Interviewer: The target is a three-helix bundle dimerization domain-containing protein from unclassified Diaminobutyricimonas. The nanobody covers one patch of it: a greasy helical face lined with phenylalanine, leucine and valine, beside a short loop that carries arginine, proline and aspartate. Here are the two chains, each numbered straight along the sequence shown, not by an antibody scheme.
Target: MNFDEEQVAVEHSIDRLAERFPTVARDRIAALVHQAHDEFAGRPVRDFIPVLVEHLVRDRLNADENAPATLIGVEPTDHG
Starting nanobody: EVQLVESGGGLVQAGGSLRLSCVASGITISSNIMAWYRQPPGNERDWVATIYRHILLYADSVKGRFTVSRDNAKNTLYLQMNSLEPEDTATYYCWDNNNAIWGQGTLVTVSS

Computed backbone of the complex, before any changes:
């Protein structure tokens, strides 16, 4: 994976996360993604990195949302 | 000496299953970001799966068919491959991201 392809993958991750978390500012999502992505600077094998970064940020954003929703007992109403 | 050694490859019919092993020595892999890659004949290495803590990630082409796992007591990474297809034919490599090392690879050949 070259630099340009990796940057496109990172931008697509930001897009997907923004769609999943519409109440979270896109700039905050981008900051979290770039911060997580920067932890892998200098690593030679990179294909999985944007996918892992997206997952790590998604887990963080889910944890932020789930505390109030867990107290309400209905979030998510998604069934699997 | 630090090594990753893959094993478990071989010839299998389409629809079959194999389990690959990657035994680490000289390092402990229990908390590392570990991955499986594969290199089809004449092609580049392609990412297959990653395990980090409870996080399991898969390439779209193998989701639902392959499972990555780790046995920390044996310092061993696994790849369970089910419903194998001819396009799964490749040399499979394990990768330790934290130590930046590759295994030597194990050949999987899936015949129709």
């Amino acid at each position: 994976m070259n630099f340009d392809e990796e940057q496109v993958a990172v931008e697509h991750s930001i897009d997907r996360l923004a769609e999943r978390f519409p109440t979270v500012a896109r700039d905050r999502i981008a900051a979290l993604v770039h911060q997580a992505h920067d932890e892998f600077a200098g690593r030679p094998v990179r294909d999985f990195i944007p996918v892992l970064v997206e997952h790590l940020v998604r887990d963080r954003l889910n944890a932020d949302e789930n505390a109030p929703a867990t107290l309400i007992g209905v979030e998510p109403t998604d069934h699997g | 000496e630090v090594q990753l050694v893959e094993s478990g490859g071989g010839l299998v019919q389409a629809g079959g299953s194999l389990r690959l092993s990657c035994v680490a020595s000289g390092i402990t892999i229990s908390s590392n970001i570990m991955a499986w890659y594969r290199q089809p004949p004449g092609n580049e290495r392609d990412w297959v799966a990653t395990i980090y803590r409870h996080i399991l990630l898969y390439a779209d082409s193998v989701k639902g068919r392959f499972t990555v796992s780790r046995d920390n007591a044996k310092n061993t990474l696994y790849l369970q491959m089910n419903s194998l297809e001819p396009e799964d034919t490749a040399t499979y490599y394990c990768w330790d991201n934290n130590n930046a090392i590759w295994g030597q690879g194990t050949l999987v050949t899936v015949s129709s």
How does the nanobody sit on that patch?

Designer: Its CDR1 and CDR2 cover the helices. Ile33 reaches target Phe40, Phe48 and Leu52, while Tyr52, Ile55 and Leu57 cover the stretch from Val51 to Leu56. CDR3 faces the loop: Trp95 lies against Pro44 and Val45, and Asn97 and Asn98 both hydrogen-bond to Arg43 through their backbones. Framework residues Tyr37, Trp47 and Trp102 fill in around Val45, Asp47 and Phe48. These structures, and every binding effect we discuss, are computed from models and not measured, so take each one as a prediction.

Interviewer: The first round pairs two mutations, I33F in CDR1 and L57E in CDR2. What do the old residues do?

Designer: Ile33 sits among Phe40, Phe48 and Leu52, and Leu57 touches Val51, Leu52 and His55. The pair is a much poorer predicted binder, so the template stays as it is. The model finds no placement it can trust, which leaves no new contacts to read. A charged glutamate facing greasy Val51 and Leu52 is a plausible problem, but the round can't separate it from the bulkier Phe33.

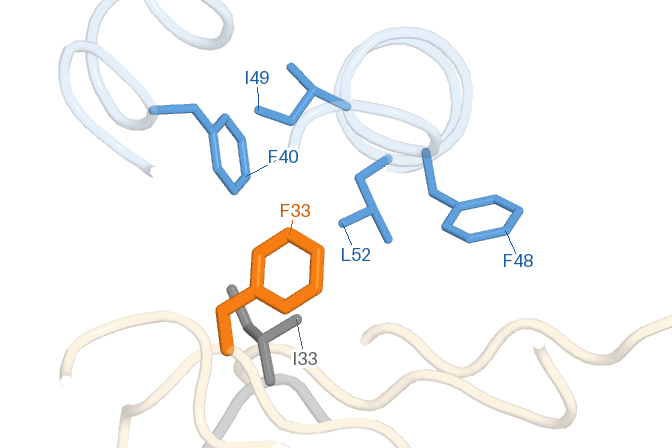
Close-up of I33F, with the old side chain in gray, the new one in orange and target residues Phe40, Phe48, Ile49 and Leu52 in blue. Only one of the repeated predictions is pictured each time, with dashes for its possible hydrogen bonds; the discussion ignores those that don't recur across predictions.

Interviewer: Next come T50I and H54N, both in CDR2.

Designer: In the template, Thr50 only grazes Phe48, and His54 is just within reach of Asp59. The predicted effect is close to nil, and the template is kept. Ile50 now rests properly against Phe48, but Asn54 has no lasting partner and neighboring Ile55 loses Leu52. The binder's Asp46 also ends up near the target's Asp47, two like charges. Perhaps the gain at Phe48 and the losses elsewhere cancel.

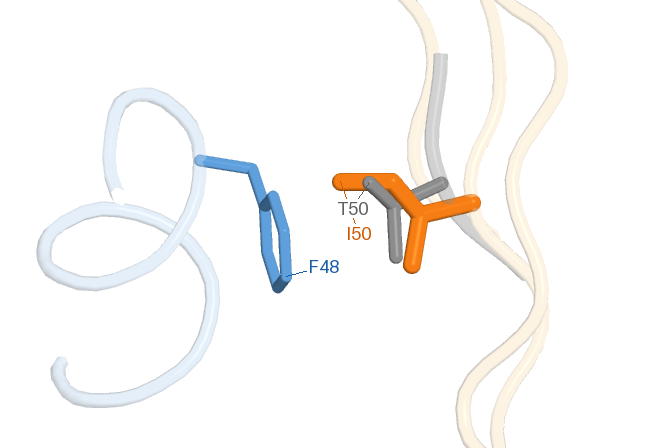
Close-up of T50I beside target residue Phe48.

Interviewer: The third round combines I55V with N97S. One trims a greasy side chain, the other shortens a polar one.

Designer: Ile55 covers Leu52, His55 and Leu56. Asn97 gives Arg43 a backbone hydrogen bond and touches Phe48. Together the mutations rank worse in the predictions, and the template holds. Val55 no longer reaches Leu56, and Ser97 loses both of its old partners for a glancing touch on Pro44 and Val45. The whole pose shifts: Tyr52 gains Phe40 and Asn98 gains a hydrogen bond to Arg43, but Tyr37 and Trp102 let go of Val45, and Tyr37 also loses its hydrogen bond to Asp47. Smaller side chains may simply hold this surface less firmly, though the blame can't be divided.

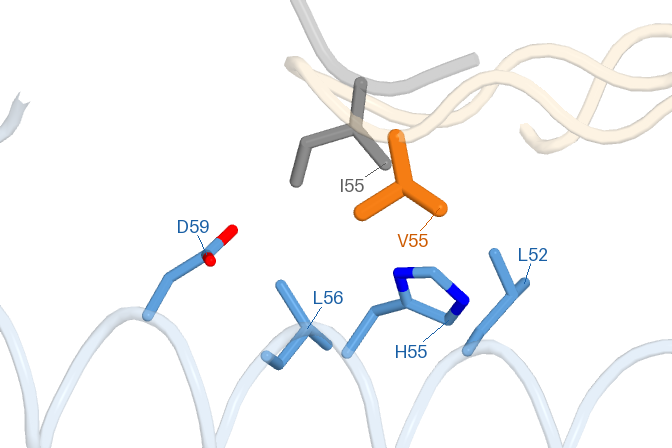
Close-up of I55V near target residues Leu52, His55, Leu56 and Asp59.

Interviewer: Then R53K and L57V, again in CDR2. Does residue 53 touch the target at all?

Designer: Not steadily. Leu57 does, at Val51, Leu52 and His55. Predicted affinity is higher with the pair, so Lys53 and Val57 enter the template. The contacts don't explain why: Lys53 still has no steady partner, and Val57 keeps Val51 and His55 but gives up Leu52. Which mutation helps remains open.

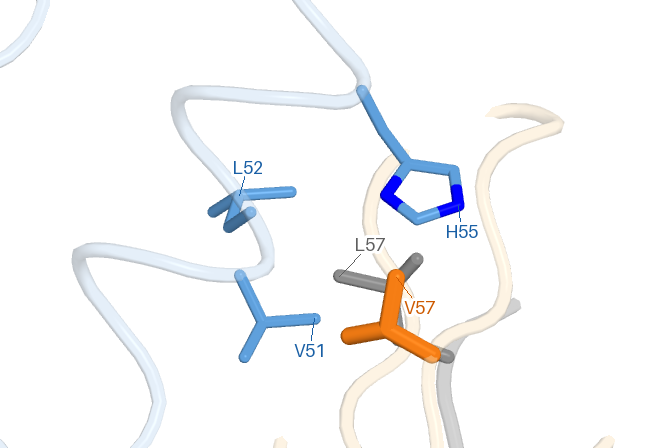
Close-up of L57V beside target residues Val51, Leu52 and His55.

Interviewer: Now a single mutation on the new template, Y52I. It swaps an aromatic ring for a branched aliphatic chain.

Designer: The binder's Tyr52 lies over the target's Leu52 and Leu56. Without it, the design ranks far worse in the predictions, and the template keeps its tyrosine. No dependable pose comes back. Isoleucine is greasy too, so greasiness alone doesn't seem to be enough here; the likely loss is the broad aromatic ring.

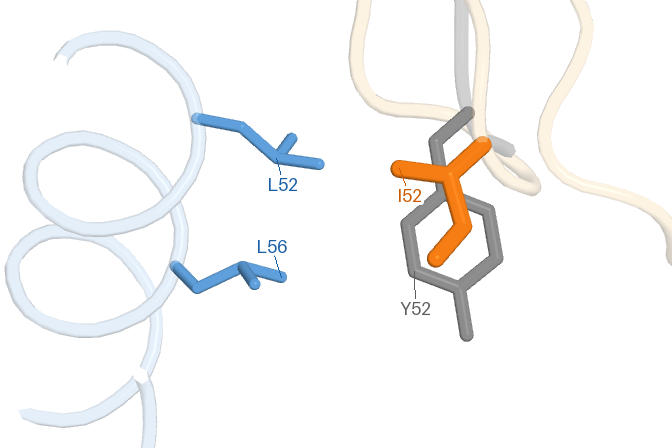
Close-up of Y52I over target residues Leu52 and Leu56.

Interviewer: The next round goes to CDR3 with N97I, alone. That puts a greasy side chain beside Phe48, but also beside Arg43.

Designer: Those are the two residues Asn97 meets, Arg43 through a backbone hydrogen bond and Phe48 by contact. The predicted effect is strongly negative, and Asn97 stays. The model can't place the variant with confidence. A likely reason is that isoleucine offers nothing polar to a charged arginine.

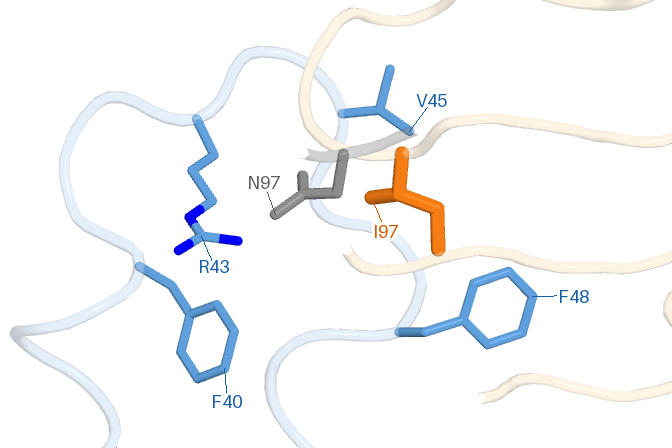
Close-up of N97I near target residues Phe40, Arg43, Val45 and Phe48.

Interviewer: The same position again, now with N97D. The size hardly changes, but a negative charge appears.

Designer: The starting point is the same, a backbone hydrogen bond to Arg43 and contact with Phe48. This one is a better predicted binder, and Asp97 joins the template. It forms a salt bridge with Arg43 and keeps Phe48. Since this is the only change, the gain belongs to it, and the attraction between opposite charges is the natural explanation.

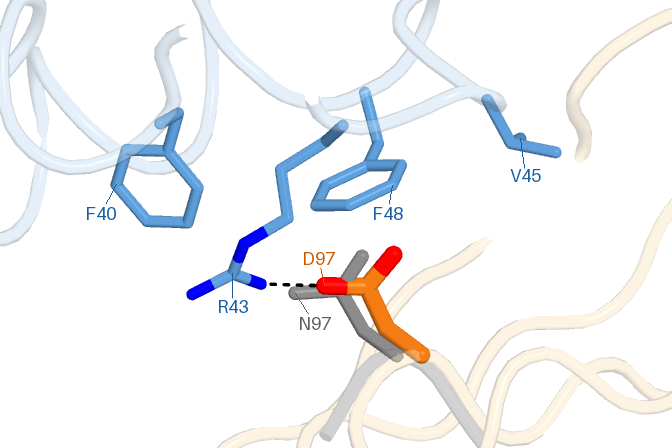
Close-up of N97D near target residues Phe40, Arg43, Val45 and Phe48.

Interviewer: What about D97G, which takes the side chain away altogether?

Designer: It removes the group that makes the salt bridge to Arg43 and touches Phe48. Predicted affinity is far lower, and Asp97 remains. No reliable pose emerges. Glycine can neither pair with the arginine's charge nor cover the phenylalanine, which probably accounts for much of the drop.

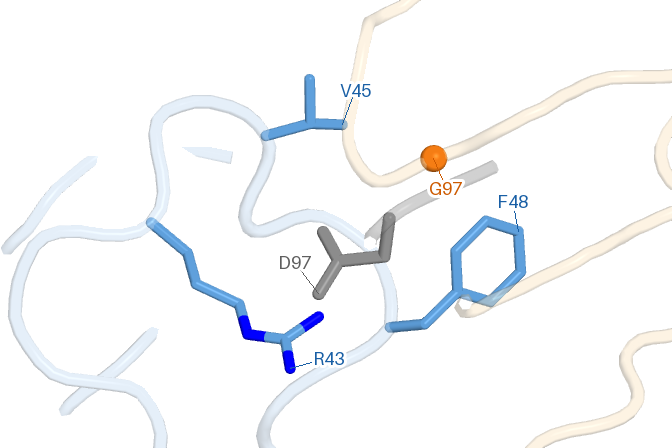
Close-up of D97G near target residues Arg43, Val45 and Phe48.

Interviewer: Two aromatic mutations arrive together, I33Y and W95F.

Designer: Ile33 fits among Phe40, Phe48 and Leu52, and Trp95 lies on Pro44 and Val45. The double variant is a much poorer predicted binder, and the template is unchanged. The model offers no trustworthy interface. Tyrosine brings bulk and a polar hydroxyl to a greasy spot, while phenylalanine has less surface than tryptophan. Either could be at fault, and nothing here tells them apart.

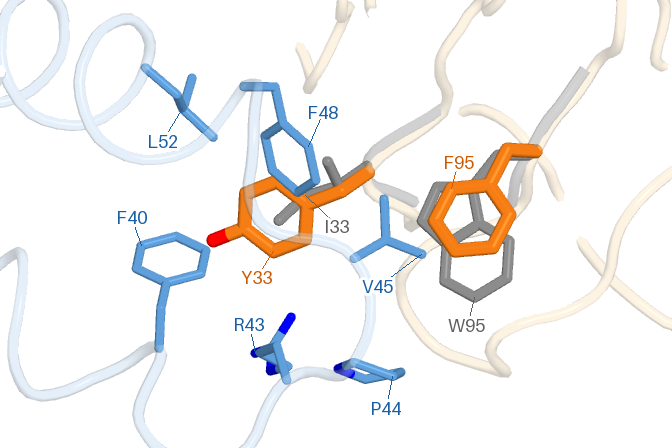
Close-up of I33Y and W95F, laid onto the earlier design's pose, with target residues Phe40, Arg43, Pro44, Val45, Phe48 and Leu52.

Interviewer: Next, I55L in CDR2 goes with A100W in CDR3, a subtle swap beside a drastic one.

Designer: Ile55 covers Leu52, His55 and Leu56, whereas Ala100 has no steady contact with the target. The pair ranks better in the predictions, so Leu55 and Trp100 are carried forward. Leu55 keeps the same three partners, and Trp100 adds contact with Arg43 and Pro44. That new aromatic surface on the loop is the visible difference, but since the mutations come together, its share of the gain is only a guess.

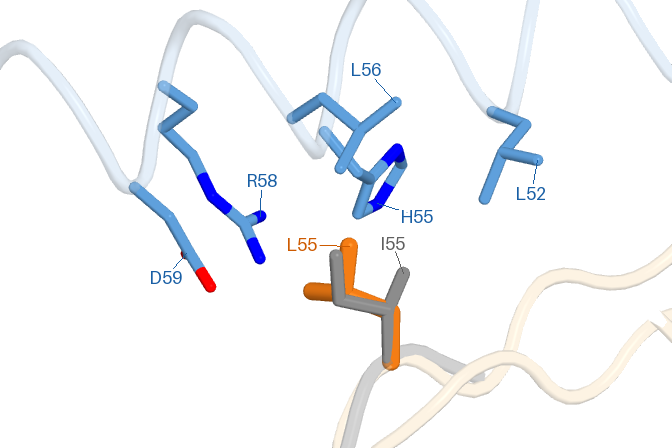
Close-up of I55L near target residues Leu52, His55, Leu56, Arg58 and Asp59.

Interviewer: L55R and D97N follow. The first puts a positive charge on the helical face, and the second brings back the original asparagine.

Designer: Leu55 covers Leu52, His55 and Leu56, and Asp97 holds the salt bridge to Arg43 while touching Phe48. The predicted effect is strongly negative, and both residues stay in the template. There is no confident interface to inspect. Earlier templates carry Asn97 and still give a clear pose, so suspicion leans toward the charged arginine among the leucines, without proof.

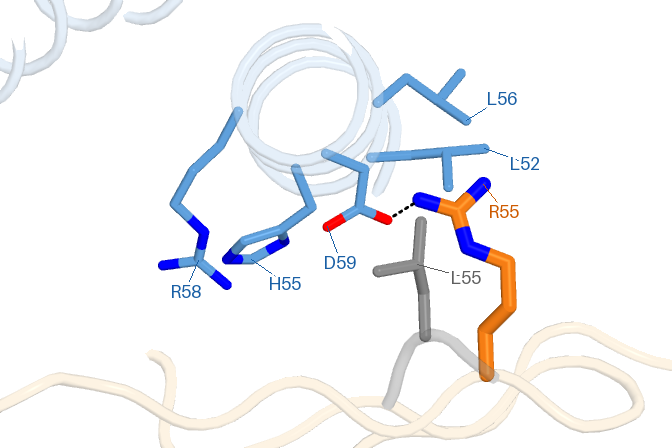
Close-up of L55R near target residues Leu52, His55, Leu56, Arg58 and Asp59.

Interviewer: Back to position 50, this time with T50V alone.

Designer: In the current template, Thr50 does rest against Phe48. Valine makes essentially no difference to the predicted ranking, and threonine is kept. Val50 holds the same contact, Tyr37 now also touches Phe48, and Asp46 again comes close to the target's Asp47. The two side chains are similar in size, so a small effect is reasonable.

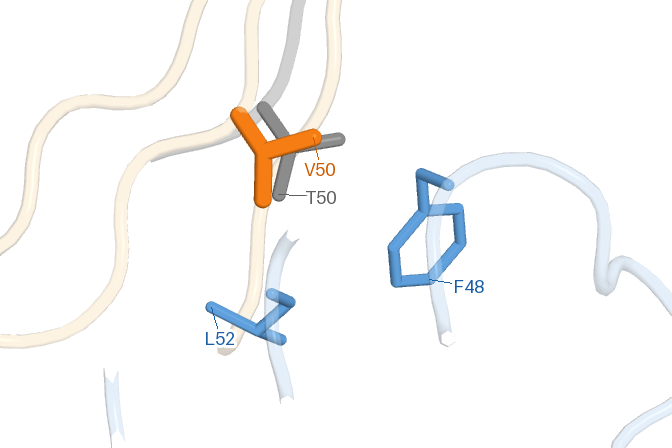
Close-up of T50V near target residues Phe48 and Leu52.

Interviewer: V57F and W100Y come as a pair, one enlarging a side chain and the other shrinking one.

Designer: Val57 touches Val51 and His55, and Trp100 lies on Arg43 and Pro44. Together they give a far lower predicted affinity, so the template stands. The model doesn't settle on a pose. Phenylalanine may be too large for the space beside Val51, or tyrosine may cover the loop less well; the round leaves both possibilities open.

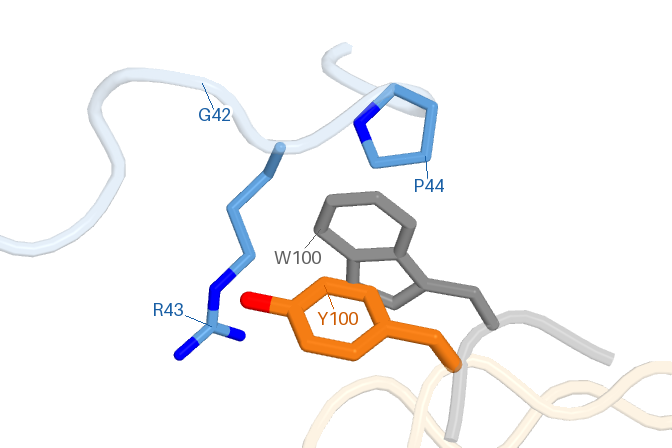
Close-up of W100Y near target residues Gly42, Arg43 and Pro44.

Interviewer: And V57L, which restores the original leucine?

Designer: Val57 has Val51 and His55 as partners. The variant ranks level with the template in the predictions, and valine is retained. Leu57 regains Leu52 on top of the other two, yet the extra contact brings no predicted benefit. At this position the two greasy side chains look interchangeable.

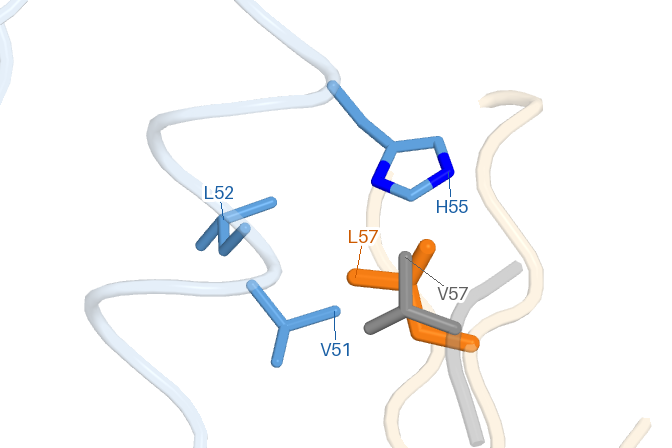
Close-up of V57L beside target residues Val51, Leu52 and His55.

Interviewer: Then L55V with D97F. The second trades a charge for a large aromatic ring.

Designer: Leu55 covers Leu52, His55 and Leu56; Asp97 pairs with Arg43 and touches Phe48. The result is a much poorer predicted binder, and the template is untouched. Here the pose can be read. Phe97 spreads over Phe40, Arg43, Phe48 and Ile49, and Asn98 gains a backbone hydrogen bond to Arg43. Against that, the salt bridge is gone, Val55 loses His55, and Trp95 loses Pro44. More greasy contact apparently doesn't make up for the lost charge pairing, although Val55 may share the blame.

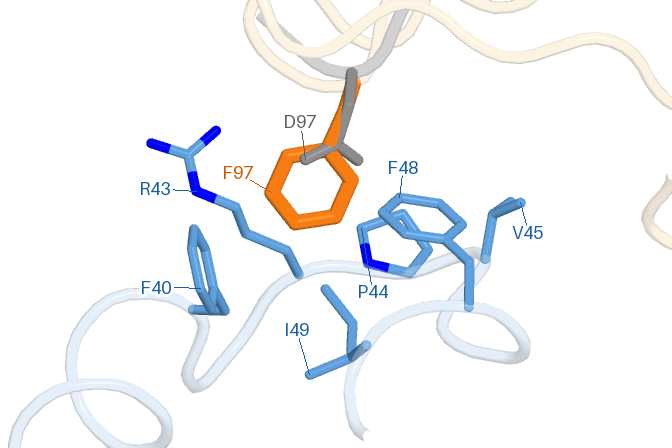
Close-up of D97F near target residues Phe40, Arg43, Pro44, Val45, Phe48 and Ile49.

Interviewer: The next pair is D97L and W100Y, both in CDR3.

Designer: Asp97 has its salt bridge to Arg43 and its contact with Phe48, and Trp100 covers Arg43 and Pro44. Predicted affinity falls steeply, and neither mutation is adopted. No dependable pose appears. Leucine can't pair with the arginine's charge, which is a likely part of the loss; the tyrosine's part is unknown.

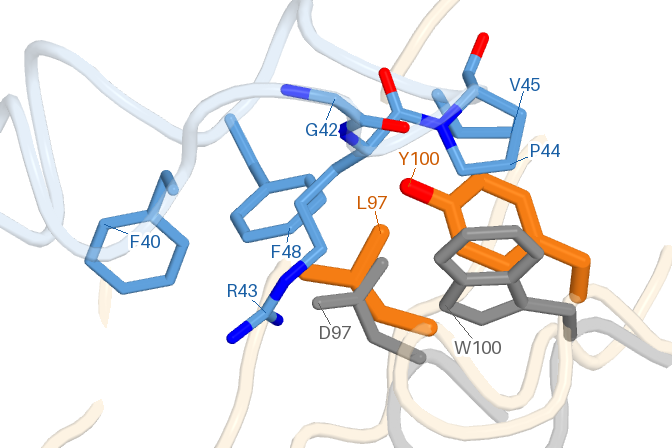
Close-up of D97L and W100Y, laid onto the earlier design's pose, with target residues Phe40, Gly42, Arg43, Pro44, Val45 and Phe48.

Interviewer: That is the last round. Which design stands at the end?

Designer: The template from the I55L and A100W round. It differs from the start by R53K, I55L, L57V, N97D and A100W, and it is a far better predicted binder than the starting nanobody, with a confident modelled interface.
Final nanobody: EVQLVESGGGLVQAGGSLRLSCVASGITISSNIMAWYRQPPGNERDWVATIYKHLLVYADSVKGRFTVSRDNAKNTLYLQMNSLEPEDTATYYCWDDNNWIWGQGTLVTVSS

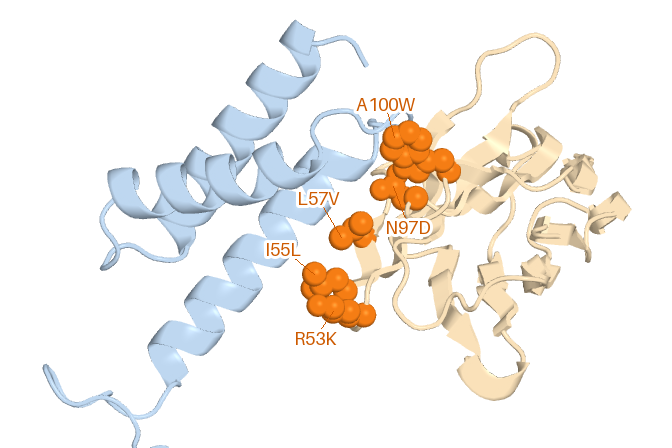
The whole final complex, with the target in pale blue, the binder in pale orange and the side chains that differ from the start as orange spheres.

Interviewer: So what does this target want from a binder?

Designer: The predictions favor a greasy, well-fitted CDR2 on the helices and a charged, aromatic CDR3 on the loop. The clearest lesson is at binder position 97, next to the target's Arg43: aspartate beats asparagine when changed alone, while glycine and isoleucine, also alone, do far worse. Leucine, phenylalanine and serine lose there too, though always with a second mutation. Position 52 calls for an aromatic, since replacing Tyr52 with isoleucine is costly by itself.

Position 55 suits leucine or isoleucine over Leu52, His55 and Leu56; valine and arginine appear only in losing pairs. Position 57 accepts valine or leucine equally, while glutamate and phenylalanine come up only in pairs that fail. Position 50 is forgiving: threonine and valine rank alike, and isoleucine does no harm in its pair.

Other advice is more tentative. Keep Ile33 among the phenylalanines and Trp95 on Pro44 and Val45, because their replacements appear only in failing pairs. Trp100 looks useful against Arg43 and Pro44, but no round tests it alone. Tyr37, Trp47 and Trp102 also line the interface and are never mutated, so leaving them is caution, not a finding. Above all, avoid losing the negative charge facing Arg43, and be wary of placing charge on the greasy helical face.